# Substitutions in a minibinder against a Dothideomycetes ferroxidase

The target is a ferroxidase from Dothideomycetes.

Target sequence: MPDSADPAPPEREAHESLAKEPTDITYEEYHQHADAYLEELVNRLEQEQEKRQDLEVEYASGVLEVAIVSKGIYVLNKQPPNKQIWLSSPLSGPKRFDWVVVGESMNQKQGSGIGDWIYLRDGTSLTALLKKELGVELGVDQDIASATTK

Starting binder sequence: QDEKIKEQLSKLEKLASKSPKLKEILDKRLKDALSNVADIKEEDIQKFFKEFPRAMNEMDEEDDDDDGLSIEEEHKIDEVLWDLYEILFNQ

Backbone model:
């Protein structure tokens, strides 16, 4: 079978435009992104806390603690030396997330891309994890909705 | 596993020798939580990894940003803490 050369199929479909590597950001940009993310998360958890009696949230000194009676205690913290957010989940264990920006070539401006906190070891999105484990919906869906409405 | 934990603790103590604030945090939090490596409970691990970053971040919010550690030394501390976190969580 001399004709069975292995053409590497182009796995670069439309979804392959997503980056899988940390975005190189400054220390200042890191704090802006991390603080904005955690503040939005706190706001959403406080809204849930108003509707529920089994959830308590505390945010101080860059450490977010979310106590849920049926699940345990989640801790998220800023880890500035590595420009990361670290997570301790009673279900999924320790994870550390890097800031990753994808998909900005159409709007000609830097910063118009969509950023996300990604655990690059396995591709886990922090936002997806929080939705799955805590039921909290964060900025990625809202950013898309904002771009189409208002 | 005990041997890996002791190695990482030794690295932390060496790095902390240049920072009195970090040494105080390690002596209070790490000594209590890990004084008996063979009998570490999951709640002790979670308490340490909640309180230690909180204490470190409060140090950075002080008026004096110069705690005697370079950026490279802080990065090394971060990696040792991450290694400890994984070892302790996996037992």
């Amino acid at each position: 079978m001399p004709d069975s050369a292995d053409p590497a199929p182009p796995e670069r479909e439309a979804h392959e435009s997503l980056a899988k590597e940390p975005t190189d950001i400054t220390y200042e940009e890191y704090h802006q992104h991390a603080d904005a993310y955690l503040e939005e998360l706190v706001n959403r958890l406080e809204q849930e806390q108003e509707k529920r009696q089994d959830l308590e949230v505390e945010y101080a000194s860059g450490v977010l603690e979310v106590a849920i009676v049926s699940k345990g205690i989640y801790v998220l913290n800023k880890q500035p030396p590595n420009k990361q957010i670290w997570l301790s989940s009673p279900l999924s264990g320790p994870k550390r997330f890097d800031w990753v920006v994808v998909g900005e070539s159409m709007n000609q401006k830097q910063g118009s891309g969509i950023g996300d906190w990604i655990y690059l070891r396995d591709g886990t999105s922090l936002t997806a994890l929080l939705k799955k484990e805590l039921g909290v919906e964060l900025g990625v869906d809202q950013d898309i909705a904002s771009a189409t409405t208002k | 596993q005990d041997e890996k934990i002791k190695e990482q603790l030794s690295k932390l103590e060496k790095l902390a020798s240049k920072s009195p604030k970090l040494k105080e945090i390690l002596d209070k939090r790490l000594k209590d939580a890990l004084s008996n490596v063979a009998d570490i409970k999951e709640e002790d691990i979670q308490k340490f990894f909640k309180e230690f970053p909180r204490a470190m971040n409060e140090m950075d919010e002080e008026d004096d940003d110069d705690d005697g550690l370079s950026i490279e030394e802080e990065h090394k501390i971060d990696e040792v803490l991450w290694d400890l976190y994984e070892i302790l969580f996996n037992q």

Nothing here has been measured: all structures and all effects on binding are model predictions.

## Round 1

With lysine in place of Phe49 in binder helix 3 and glutamate in place of Tyr85 in helix 4, the design ranks better and becomes the parent. Lys49 grazes target Ser88, whereas the phenylalanine had no stable contact. Glu85 keeps the tyrosine's hydrogen bond to Ser88 and its packing against Ser88 and target Pro94, so these contacts need no aromatic ring.

The binder also shifts. Its His75 gains a hydrogen bond to target Gln79 and packs against Gln79 and Pro81. Binder Pro53, Asn57 and Glu79 lose contacts with target Asn77, Ser61 and Arg96, respectively. Neither substitution can be credited alone.

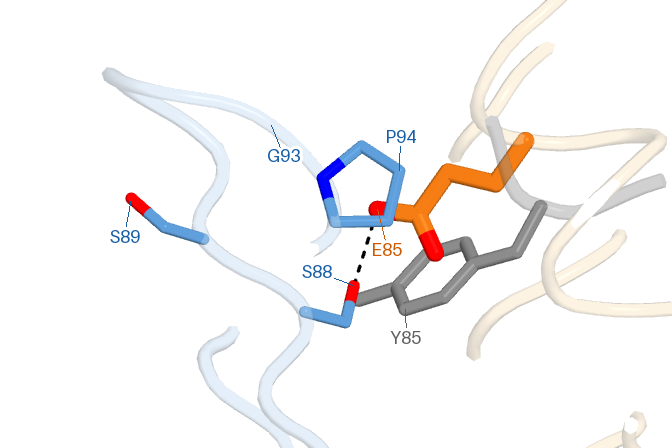
Glutamate (orange) in place of Tyr85 (gray) near target Ser88 and Pro94 (blue), with the old binder superimposed on the new pose. In every panel, a dashed line is a polar contact in that particular model; the discussion ignores those that don't recur across predictions.

## Round 2

Leucine in place of Met59 in helix 3, together with arginine in place of Glu85, is computed to be highly unfavorable. The model cannot place this binder reliably. Met59 had no persistent target contact, while Glu85 lay against target Ser88 and Pro94. A longer, oppositely charged side chain may fit poorly there, but the two effects cannot be separated.

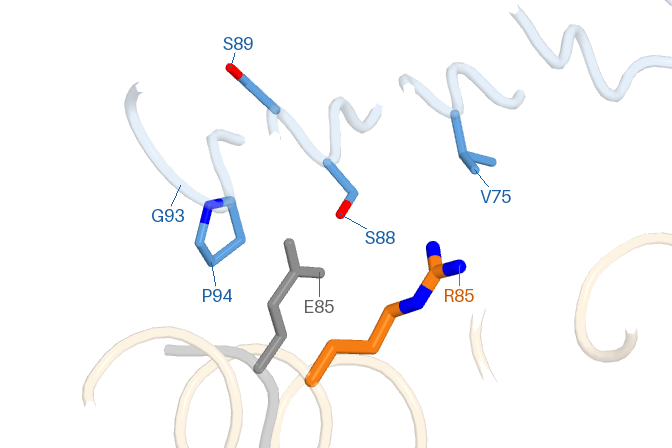
Arginine in place of Glu85, with target Val75, Ser88 and Pro94.

## Round 3

Valine in place of Trp82 in helix 4 is predicted to destabilize the complex severely. In the parent, the tryptophan packs against target Trp86, Leu87, Ser88 and Pro94 and hydrogen-bonds to the Leu87 backbone. Valine has neither the broad ring nor a side-chain hydrogen-bond donor, which probably explains why no reliable binding mode emerges.

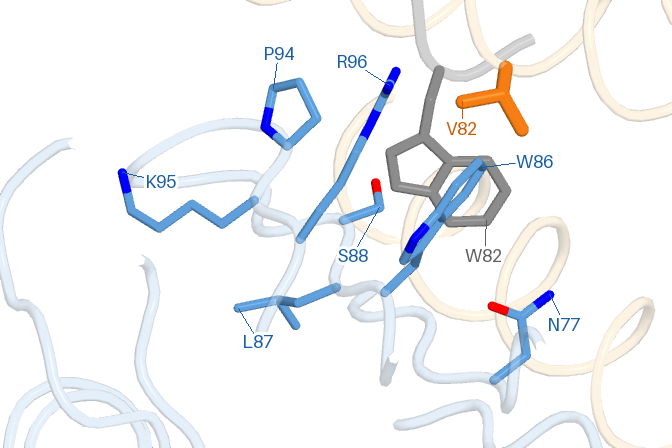
Valine in place of Trp82, overlaid on the parent's pose near target Trp86, Leu87, Ser88 and Pro94.

## Round 4

The modelled interaction gets much weaker with methionine in place of Glu85, and the binder's position becomes uncertain. Methionine has a similar reach to glutamate but is a poor hydrogen-bond partner for target Ser88. Nonpolar packing against Pro94 alone seems insufficient in this parent.

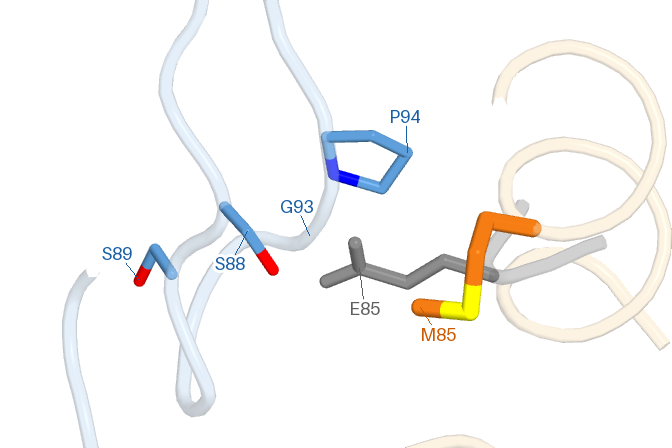
Methionine in place of Glu85, beside target Ser88 and Pro94.

## Round 5

Arginine in place of Glu79 in helix 4 brings a large predicted loss, with no dependable model of the complex. The parent's glutamate packs against target Trp86, and in the starting design it formed a salt bridge with target Arg96. Reversing its charge may set up repulsion with that arginine.

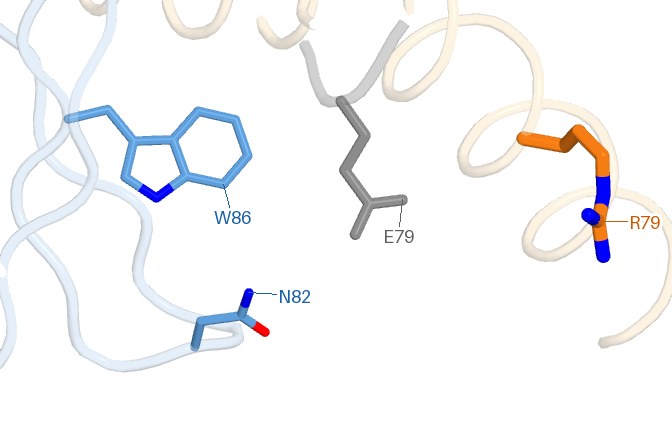
Arginine in place of Glu79, overlaid on the parent's pose near target Asn82 and Trp86.

## Round 6

With glutamate in place of Asp83 in helix 4, the design ranks far worse and cannot be docked with confidence. The aspartate forms a salt bridge with target Arg96. Glutamate keeps the charge, so its extra methylene may misplace the carboxylate, although no reliable geometry is available to support this.

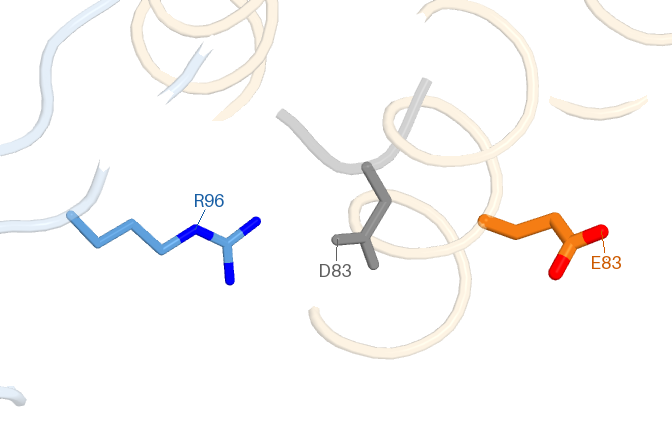
Glutamate in place of Asp83, overlaid on the parent's pose beside target Arg96.

## Round 7

Aspartate in place of Glu85 is computed to be strongly unfavorable, leaving the binding mode unresolved. The charge is preserved, but the side chain is one carbon shorter. It may be unable to reach target Ser88 while also lying against Pro94, as both glutamate and tyrosine could.

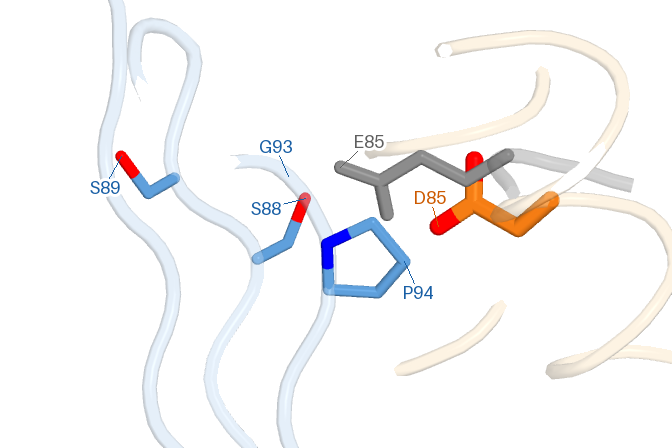
Aspartate in place of Glu85, near target Ser88 and Pro94.

## Round 8

A large predicted loss follows from leucine in place of Glu85. The model finds no convincing placement for the binder. Leucine offers a nonpolar surface for target Pro94 but cannot hydrogen-bond to Ser88 through its side chain. Together with methionine and aspartate, it suggests that this parent needs both reach and a polar tip here.

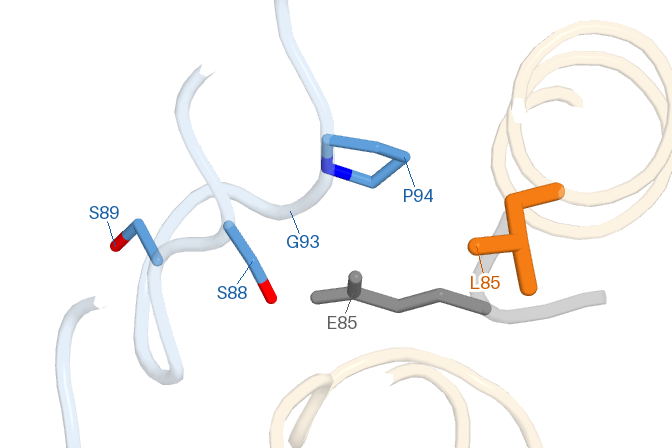
Leucine in place of Glu85, next to target Ser88 and Pro94.

## Round 9

Combining lysine in place of Glu79 with aspartate in place of Glu85 makes the modelled interaction much weaker. Neither the former Glu79 contact with target Trp86 nor those of Glu85 with Ser88 and Pro94 can be followed, because the pose is unreliable. Asp85 alone already had this effect, so the result shows only that Lys79 does not rescue it.

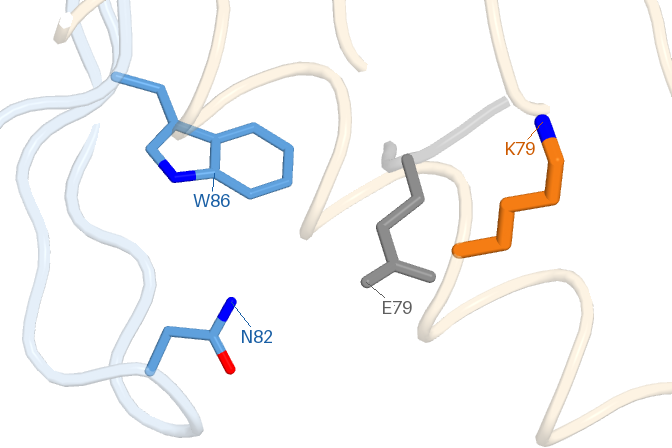
Lysine in place of Glu79, overlaid on the parent's pose near target Asn82 and Trp86.

## Round 10

Methionine in place of Phe89, near the end of helix 4, is predicted to destabilize the complex greatly. The phenylalanine rests on the target loop formed by Leu91, Ser92 and Gly93, whereas the variant has no well-defined docking position. A flat, rigid ring probably covers this loop better than a flexible chain does.

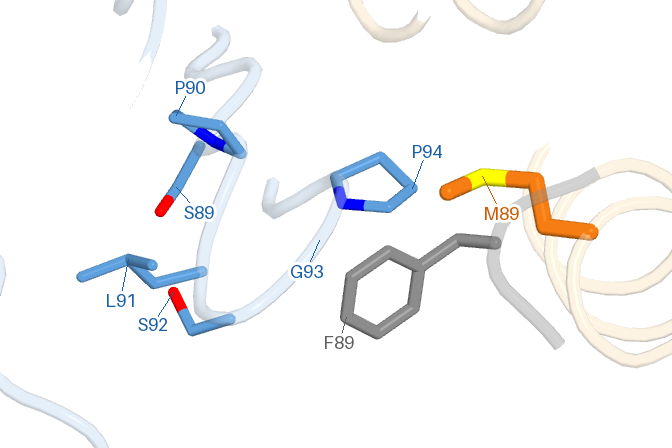
Methionine in place of Phe89, beside target Leu91, Ser92 and Gly93.

## Round 11

The design ranks far worse with phenylalanine in place of Met59. Neither residue touches the target consistently, yet the pose moves. Binder Arg54 leaves target Val63 for Ile73 and a salt bridge with Glu65, and binder Asn57 packs against Val63. Binder Lys50 and Glu85 lose their packing on target Glu65 and Ser88, respectively. The ring may disturb the binder's own packing, but the contacts do not account for the size of the loss.

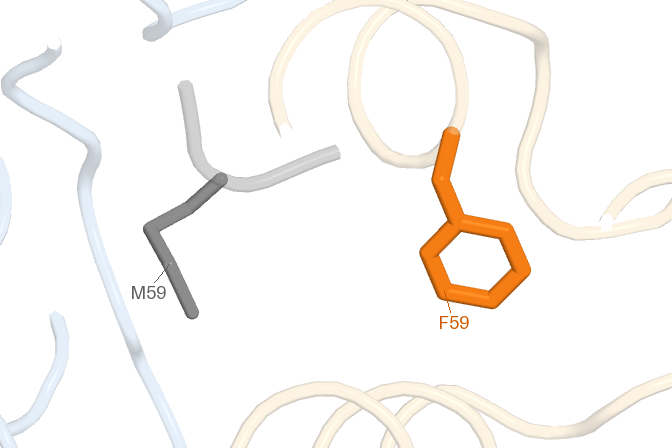
Phenylalanine in place of Met59, with the old binder superimposed on the new pose and no target residue close enough to draw.

## Round 12

Leucine in place of Met59, paired with threonine in place of Asp78 in helix 4, is computed to be very unfavorable. No trustworthy pose results. Asp78 hydrogen-bonds to target Gln79 and packs against Gln79 and Trp86. Threonine's branched side chain could crowd this site or strain the helix, but Leu59, away from the interface, could equally be responsible.

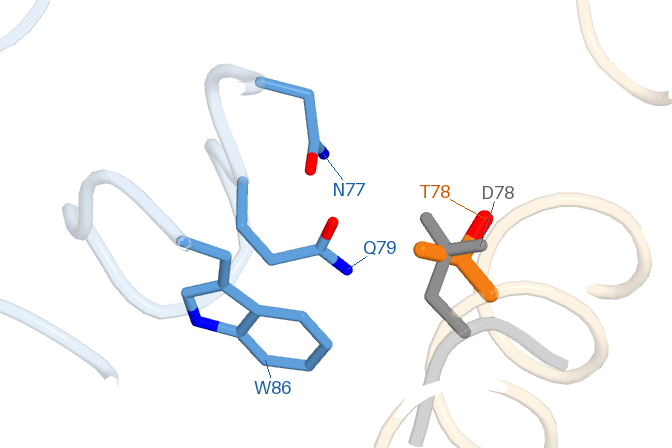
Threonine in place of Asp78, with target Asn77, Gln79 and Trp86.

## Round 13

Glutamate in place of Asp78 gives a predicted loss. It keeps the hydrogen bond to target Gln79 and adds one to Asn77, but gives up the packing against Gln79 and Trp86. Elsewhere, binder Pro53 meets target Val63 and binder Asn57 bonds to the Ser61 backbone, while Glu85 stops packing on target Ser88. A close fit at position 78 appears to matter more than added hydrogen bonding.

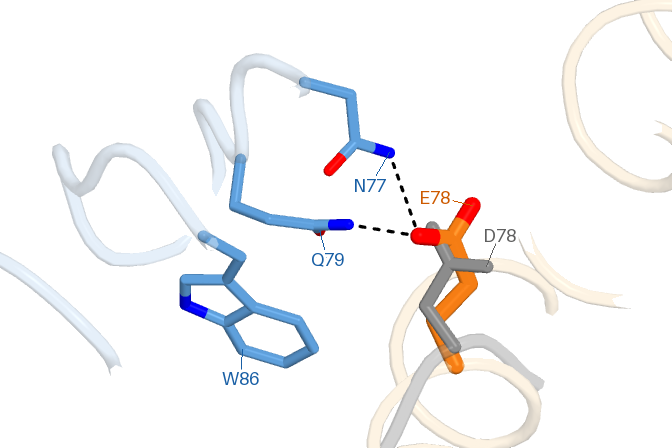
Glutamate in place of Asp78, near target Asn77, Gln79 and Trp86.

## Round 14

With histidine in place of Phe89, the modelled interaction gets far weaker. The binder can no longer be positioned with any certainty. Histidine retains a flat ring, but a smaller and more polar one. Taken with the methionine result, this suggests that target Leu91, Ser92 and Gly93 favor a cover that is both aromatic and hydrophobic.

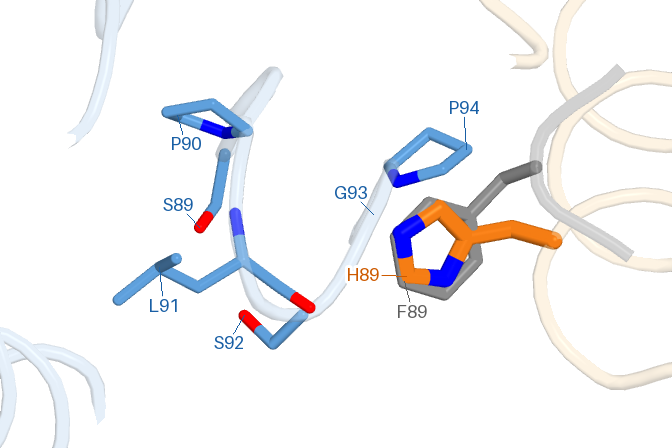
Histidine in place of Phe89, by target Leu91, Ser92 and Gly93.

## Round 15

Serine in place of Asp78 is predicted to stabilize the complex substantially, and this design becomes the parent. Serine preserves the hydrogen bond to target Gln79 and the packing against Gln79 and Trp86, using a smaller, uncharged side chain.

The pose shifts. In helix 3, Pro53 now packs against target Val63 and Asn77, and Asn57 hydrogen-bonds to the target Ser61 backbone. Binder His75 lets go of target Gln79 and Trp86. A compact residue at position 78 may let both helices settle more comfortably, consistent with the poorer result for the longer glutamate.

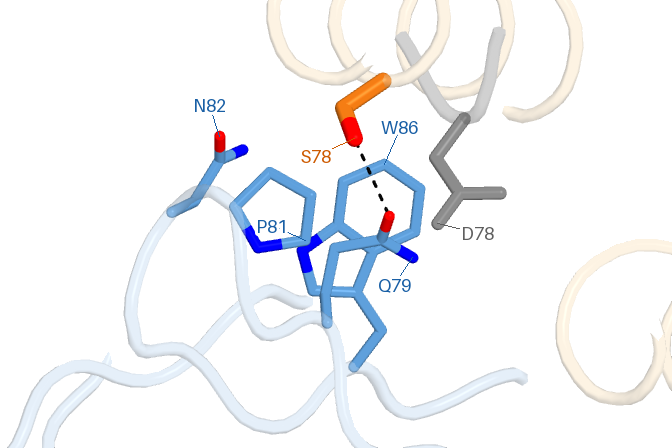
Serine in place of Asp78 near target Gln79 and Trp86, with the old binder superimposed on the new pose.

## Round 16

Against the new parent, leucine in place of Gln46 in helix 3 ranks far worse. The glutamine packs on target Ile73, but leucine, though more hydrophobic, loses that contact and only brushes Ser88. Binder Glu85 gains a hydrogen bond to Ser88, while binder Pro53 separates from target Asn77 and binder Glu58 from Ser61. The loss may reflect loosening along helix 3.

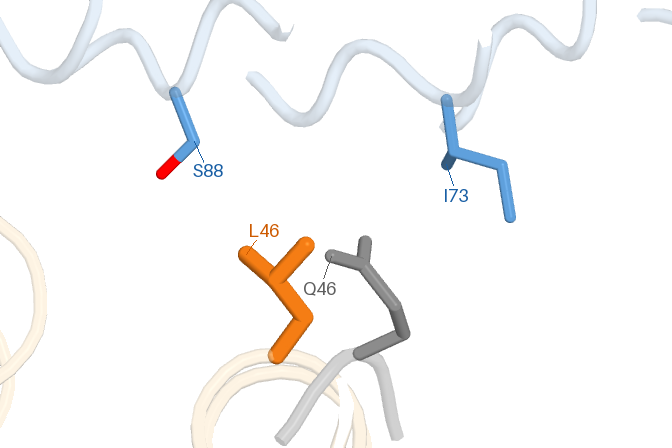
Leucine in place of Gln46, with target Ile73 and Ser88.

## Round 17

Methionine in place of Ile77 in helix 4 produces a large predicted loss. Neither side chain makes a lasting target contact. Binder Glu58, Glu74 and Ser78 lose packing against target Ser61, Pro81 and Gln79, respectively. New contacts of binder Lys47, Asn57 and His75 with target Ile73, Ser61 and Gln79 do not compensate. The effect is presumably indirect, perhaps through the packing between the binder's helices.

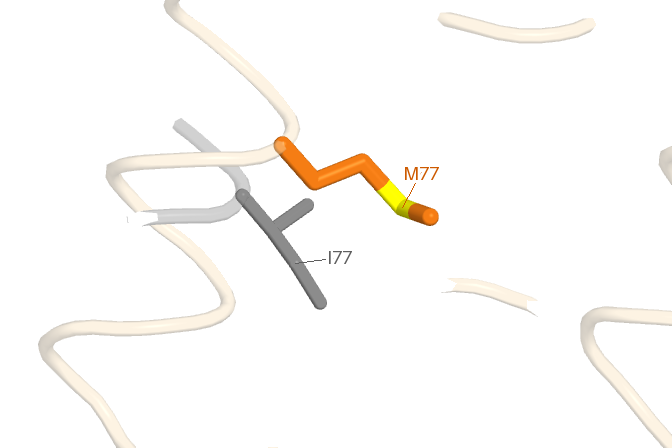
Methionine in place of Ile77, with the old binder superimposed on the new pose and no target residue within drawing range.

## The final design and what the target favors

The best design is that of round 15, carrying Lys49, Ser78 and Glu85. It ranks far better than the starting design, and its interface is predicted with confidence.

Final binder sequence: QDEKIKEQLSKLEKLASKSPKLKEILDKRLKDALSNVADIKEEDIQKFKKEFPRAMNEMDEEDDDDDGLSIEEEHKISEVLWDLEEILFNQ

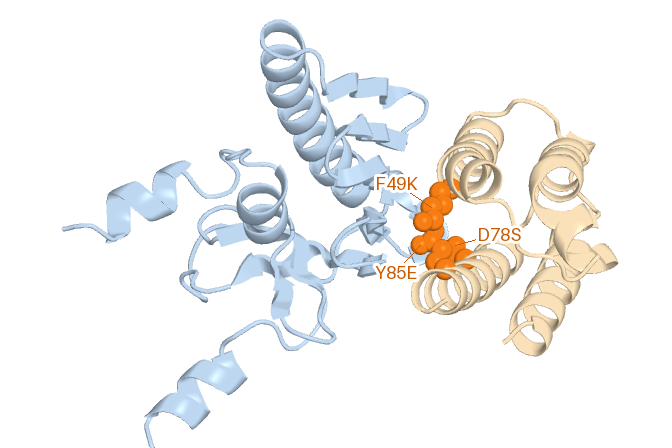
The final complex, with the target in pale blue, the binder in pale orange and the side chains that differ from the start as orange spheres.

On binder helix 4, the predictions favor two large aromatic residues. Trp82 packs against target Trp86, Pro94, Lys95 and Arg96, and Phe89 covers target Ser92, Gly93 and Pro94. They also favor a small polar residue at position 78, where serine bonds to target Gln79 and fits against Trp86. Binder Leu81 adds packing on Trp86, while Glu74 and His75 meet target Pro81.

Acidic residues are preferred near target Arg96: glutamate at binder position 79, which forms the salt bridge in the final model, and aspartate at 83. Glutamate is also favored at 85 over aspartate, methionine and leucine, although those comparisons predate Ser78. In the final model it packs on target Pro94, and binder Lys49 supplies the hydrogen bond to Ser88.

Helix 3 presents a largely polar face, in which Gln46 is favored over leucine against target Ile73. Binder Lys50 pairs with target Glu58 and Glu65, and binder Arg54 with target Glu58. Binder Pro53 rests on target Val63 and Asn77, and binder Asn57 and Glu58 hydrogen-bond to target Ser61.

The predictions argue against shrinking the aromatic residues, placing arginine at 79 or lengthening the side chains at 78 and 83. They also favor keeping binder Met59 and Ile77, where substitutions bring large computed losses even though neither residue steadily touches the target.